A phenylalanine on a helix, flanked by leucine, alanine and glutamine, marks this site on a GRF-type domain-containing protein from Triticinae. The binder is a 119-residue nanobody.

Target: MVSWSEGSSSSSSDDESVTSQLPRTIPCYEWSGIAHELSSRCLHREPCLRLVAFDSTDTGRRFLACAEEKAELKCNYLEWVDPEWSLALQFCLTELWSMYDKEKTRTG

Starting binder: QVQLVESGGGLVQPGGSLRLSCAASGSTSKIFRMGWYRQAPGEQRESVASMFLDISIDYADSVKGRFTISRDNAKNTVALQMNSLKPEDTAVYYCHAGRLGRRDTLDYWGQGTQVTVSS

Modelled complex:
Amino acid sequence: MVSWSEGSSSSSSDDESVTSQLPRTIPCYEWSGIAHELSSRCLHREPCLRLVAFDSTDTGRRFLACAEEKAELKCNYLEWVDPEWSLALQFCLTELWSMYDKEKTRTG
Amino acid sequence: QVQLVESGGGLVQPGGSLRLSCAASGSTSKIFRMGWYRQAPGEQRESVASMFLDISIDYADSVKGRFTISRDNAKNTVALQMNSLKPEDTAVYYCHAGRLGRRDTLDYWGQGTQVTVSS
């Protein structure tokens, strides 16, 4: 058990939940496509798309999001399938991203 | 943002004890390390005690056996019990927190509390 505390911060404005950026993703053959068999629905009340995060400390987490192909019609629904990683794993991911960013800057 | 507030410093005689406390506020949910550093005039800031998650604790050699870092039952608070104090322990003591950012770690510092060990 490694949590100091969980800060809960919500800011009520018209744009915050709508402007929340969805995680970047990475292709994953085994968790892809539209999840017709799940009851989850996006804000359009349509079945969700299966995605895997490739972003920050959420890297590797499976989630469900809006399947709308046109970006201007896509809602920002996000439902995590995997729980937040342990803080130790999140630290490791953060270190890996830092190493990746430094190597990218060095070679760029 | 994380804010760190130290307390408990002061003047004490050699051989005495002090207990420093540090309260963290703000975005504290991703703090992975907390600890104490100190800096005497004209010297570089040095690590005194550090707690990594609930996994490990590290102390500077000069304070082992005399100082104990602990987590208080109060949320987001870390303490440093300093026993058998020596004049060489005189310094400004800073609370430090390491927090996970999106793609790197972030360091936060308190403003410091003075500890003076003098007869």

Numbering runs sequentially along each chain, without an antibody scheme. Every structure and binding change here comes from a computational model, and none has been observed.

The binder's F32, in CDR1, rests against that phenylalanine, the target's F91. If the binder carried F32R, would binding get stronger?

Prediction: No, it would weaken greatly, and no reliable pose emerges. A charged side chain probably makes a poor partner for the target's ring.

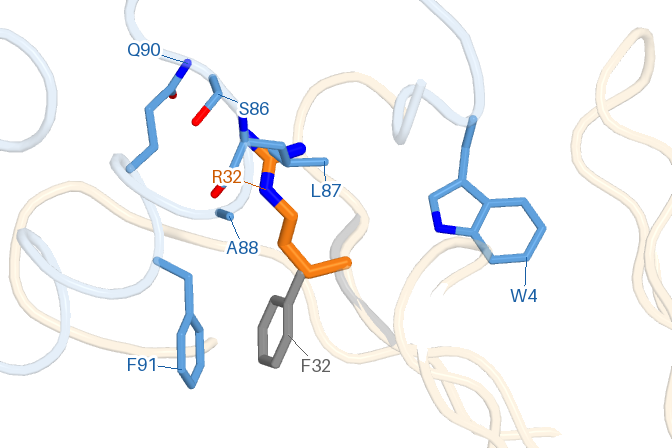
F32R laid onto the earlier pose near target L87, Q90 and F91, with the old side chain gray, the new one orange and target residues blue. Dashes in these pictures mark polar contacts in a single prediction; some don't hold up in repeat predictions, and the text doesn't count them.

Also in CDR1, S29 only grazes the target's L87. Would one anticipate the S29Y variant to bind less well than the running best?

Prediction: No, comparable binding is anticipated. The pose shifts and the tyrosine meets the target's S8, apparently to little benefit. The starting design remains the running best.

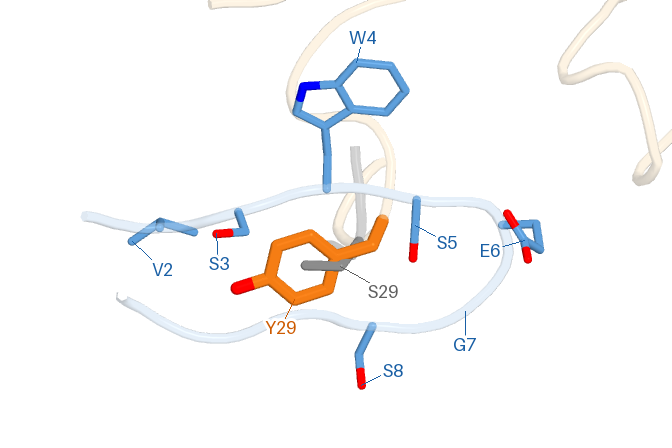
S29Y beside target residues V2 through S8.

In CDR3, L100 nestles against the target's L87, Q90, F91 and T94. Does L100N do anything to binding?

Prediction: Yes, it weakens it sharply, leaving the pose uncertain. Asparagine is close to leucine in size, so the likely problem is a polar amide on a largely greasy surface.

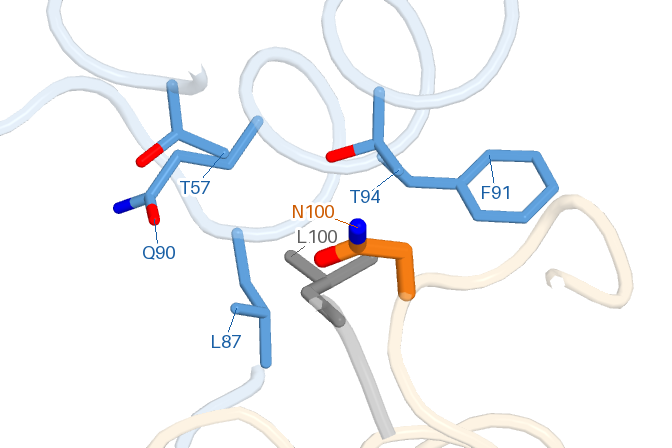
L100N laid onto the earlier pose near target L87, Q90, F91 and T94.

The binder's F52, in CDR2, touches target F91, while G101 brushes S56, T57 and T94. Its R102 forms a salt bridge with target D55 and a backbone hydrogen bond with S56. Do F52N, G101N and R102L together make a better or a worse binder?

Prediction: A much worse binder, with no dependable pose. Losing a ring, a flexible glycine or a charge could each hurt, and their effects cannot be separated.

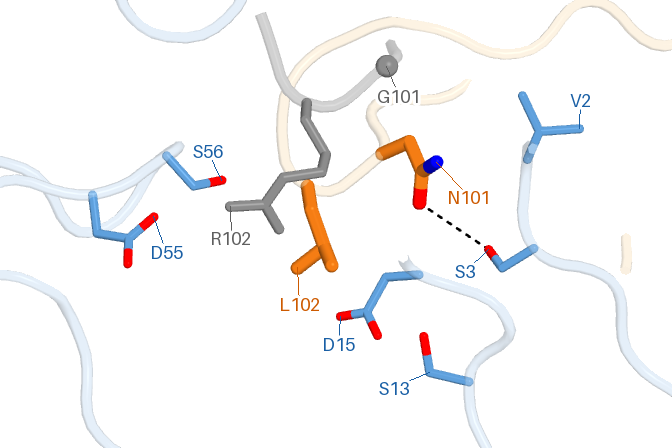
R102L and G101N near target D15, D55 and S56.

The binder's D54, in CDR2, has no lasting contact with the target. Is binding preserved, improved or reduced following D54N?

Prediction: Greatly reduced, and the binder cannot be placed with confidence. The contacts do not explain this.

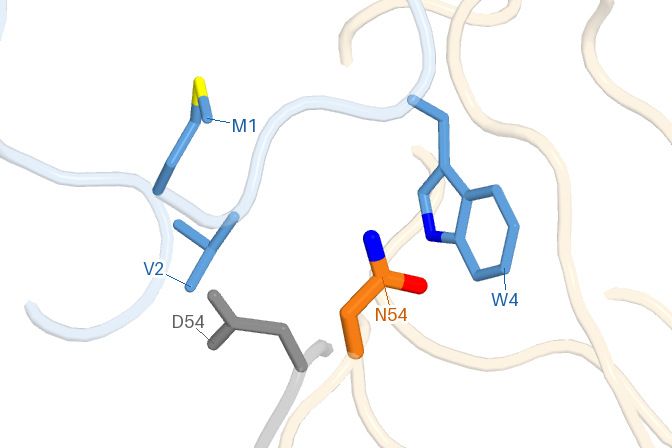
D54N laid onto the earlier pose near target M1, V2 and W4.

Return to S29, at the fringe of target L87. Would S29L strengthen binding?

Prediction: No, it would weaken it severely, with no trustworthy pose. Since the larger tyrosine is tolerated, bulk alone cannot be the reason, and the cause remains unclear.

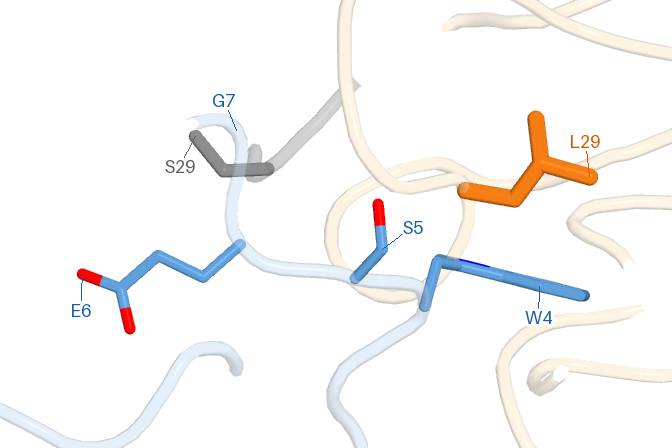
S29L laid onto the earlier pose near target W4 through G7.

The binder's L53, in CDR2, lies against target L87 and A88. Should we expect L53A to bind less well than the running best?

Prediction: Yes, far weaker binding is anticipated, and no clear pose forms. Alanine is probably too short to cover this hydrophobic patch.

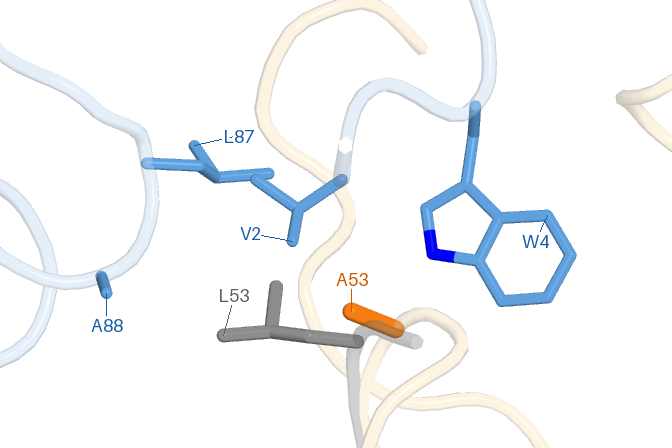
L53A laid onto the earlier pose near target L87 and A88.

The binder's R103, in CDR3, leans on target W97, bonds backbone to backbone with S98 and pairs with D101, but sits near the target's positive R24 and K104. Take R103L together with S29Y, beside L87, and L100I, on the patch around F91. Does this combination affect binding?

Prediction: Yes, it weakens it, and the pose is in doubt. S29Y is neutral alone, which casts suspicion on the CDR3 substitutions without singling out either.

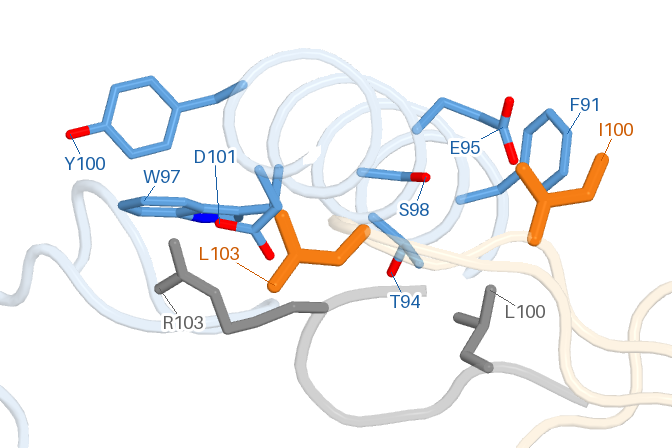
L100I and R103L laid onto the earlier pose near target F91, T94, W97 and D101.

Now change only R103, with its contacts to target W97, S98 and D101. Would you judge R103K a better or a worse binder?

Prediction: A worse binder. The pose shifts and those contacts vanish, while the lysine stays near the target's positive R24. It seems to keep arginine's liability without the flat end group that suits a tryptophan.

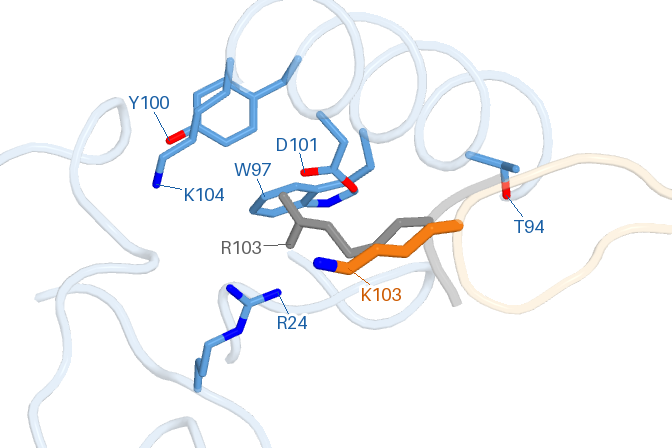
R103K among target R24, W97, D101 and K104.

The binder's F52 touches target F91, its R102 holds D55 and S56, and its L106 has no steady partner. Is binding preserved, improved or reduced after F52V, R102K and L106D?

Prediction: Heavily reduced, without a credible pose. Both variants that alter F52 and R102 fare badly, but neither isolates a cause.

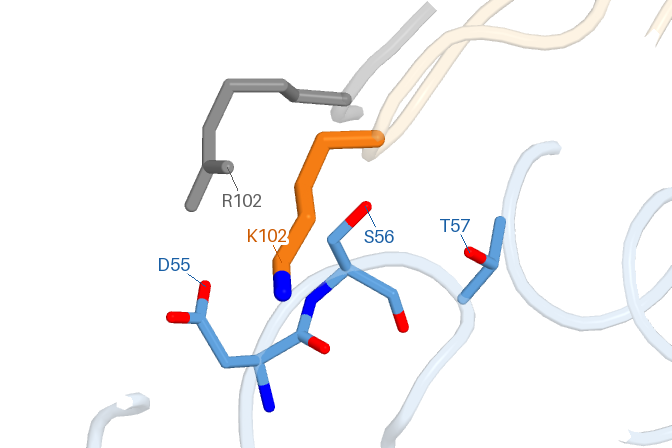
R102K laid onto the earlier pose near target D55, S56 and T57.

In CDR1, K30 makes a salt bridge with target E84 and a hydrogen bond to Q90. If the binder carried K30R, would it hold more tightly?

Prediction: No, binding would weaken, and the pose is unsure. The charge is unchanged, so arginine's longer, broader tip may fit less well here.

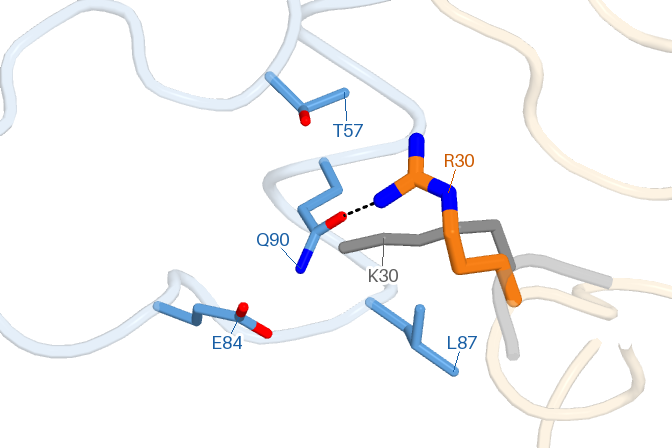
K30R near target E84, L87 and Q90.

Consider again the binder's D54, which lacks a regular target partner. Would one anticipate weaker binding from D54A?

Prediction: Yes, much weaker, with no settled pose. Both asparagine and alanine remove the charge, so the carboxylate may help shape CDR2, though the contacts cannot confirm it. The starting design is still the running best.

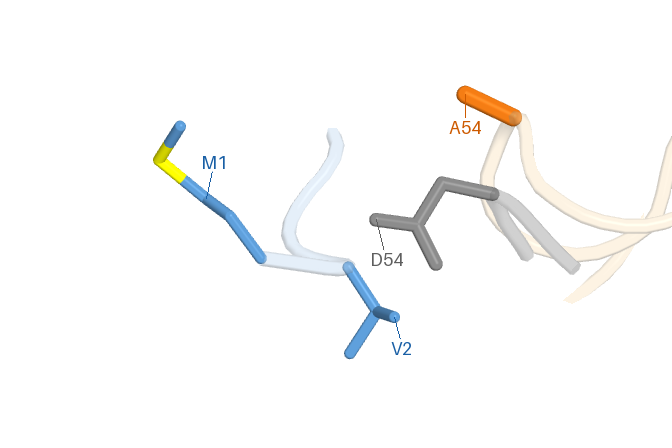
D54A laid onto the earlier pose near target M1 and V2.

The binder's D104, in CDR3, just skims target T94 and S98. Does D104K do anything to binding at all?

Prediction: Yes, it strengthens it, and this variant becomes the running best. The lysine still only skims those residues, but the pose shifts and the binder's R102 now also rests against S56. The reversed charge may suit a site containing the acidic D14, D15, E16 and E95.

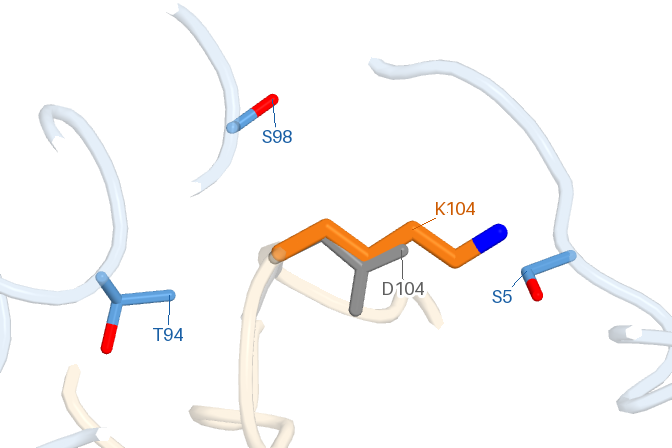
D104K near target T94 and S98, with the old binder laid onto the new pose.

In this running best, R103 still contacts target W97, S98 and D101, close to two positive charges. Does R103Y make a better or a worse binder?

Prediction: A better binder, and the substitution is carried forward. In a shifted pose, tyrosine keeps the W97 contact and the S98 backbone bond, meets S56, and hydrogen bonds to R24 and D55. The D101 salt bridge goes, but so does the repulsion. Given the lysine result, a flat, polar side chain seems to matter more than charge.

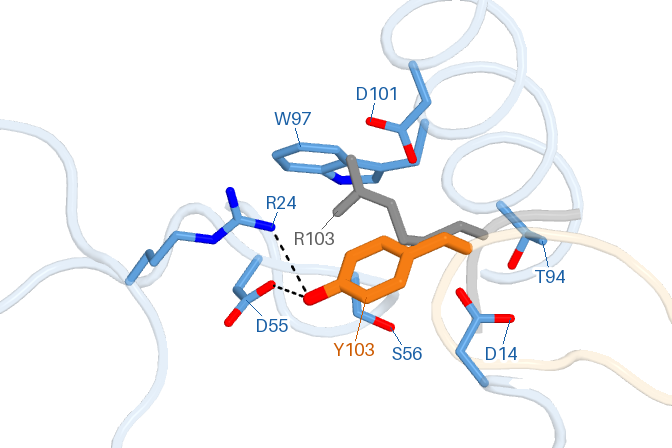
R103Y among target R24, D55, S56 and W97.

The binder's L53 still covers target L87 and A88. Is binding preserved, improved or reduced following L53M?

Prediction: Preserved, so the running best keeps leucine. Methionine holds both contacts and reaches F91, and as the pose shifts, the binder's K104 forms a salt bridge with target D15. These additions bring no clear gain, but unlike alanine, methionine appears large enough for the patch.

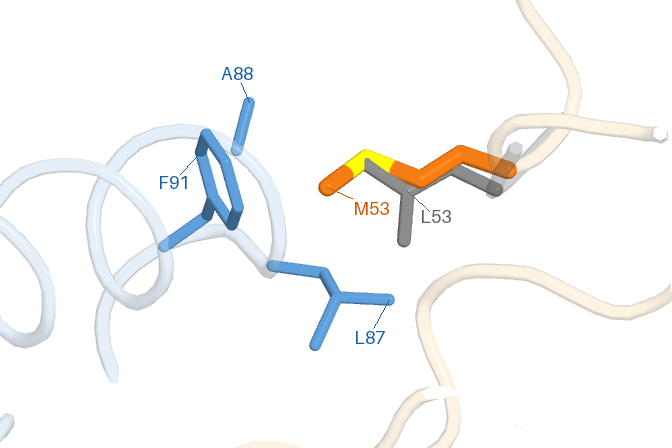
L53M against target L87, A88 and F91.

In the running best, S27 of CDR1 has no stable contact, L53 touches target L87 and A88, and L100 touches Q90, F91 and T94. Would S27H, L53F and L100I together strengthen binding?

Prediction: Yes, and all three are kept. The histidine grazes target E16, the phenylalanine spans L87, A88 and F91, and the isoleucine trades T94 for L87. The binder's G101 also gains a backbone hydrogen bond to T94. Closer hydrophobic packing is a plausible reason, though no single substitution can claim the credit.

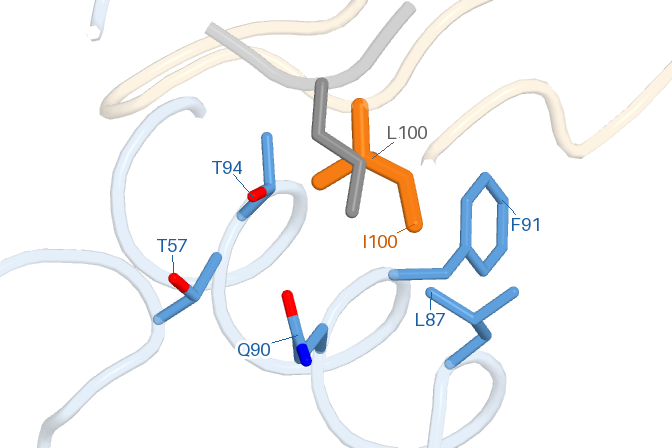
L100I against target L87, Q90, F91 and T94.

The overall best thus carries S27H, L53F, L100I, R103Y and D104K. It is predicted to bind far better than the start, with moderate confidence in the modelled interface.

Final binder: QVQLVESGGGLVQPGGSLRLSCAASGHTSKIFRMGWYRQAPGEQRESVASMFFDISIDYADSVKGRFTISRDNAKNTVALQMNSLKPEDTAVYYCHAGRIGRYKTLDYWGQGTQVTVSS

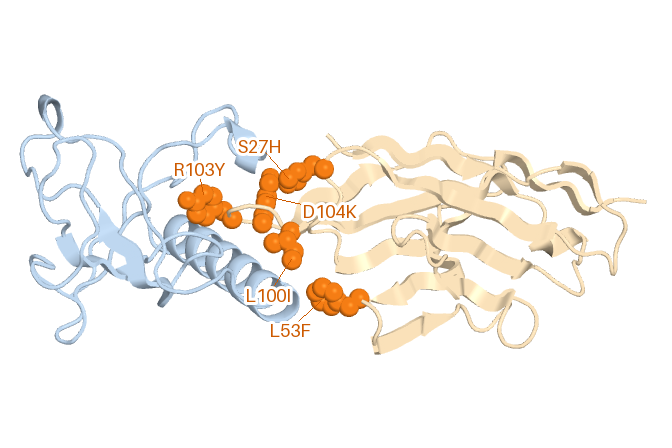
The final complex, with the target pale blue, the binder pale orange and the changed side chains as orange spheres.

What, then, does this target want? The predictions favor a hydrophobic cover over its L87, A88 and F91, supplied by the binder's F32, F52, a large nonpolar residue at 53 and leucine or isoleucine at 100, with T105 also touching F91. Beside that cover, they favor a tyrosine at binder position 103, lying on target W97 and bonding to R24 and D55, and lysine over aspartate at 104. The best design also keeps K30 for target Q90, G101 for T94, R102 for D55 and R99 for E16.

The predictions argue against charged or polar replacements at binder positions 32 and 100, a small side chain at 53, leucine at 29 and the loss of D54, despite its lack of contacts. Even swapping lysine and arginine, at 30 or 103, is expected to cost binding.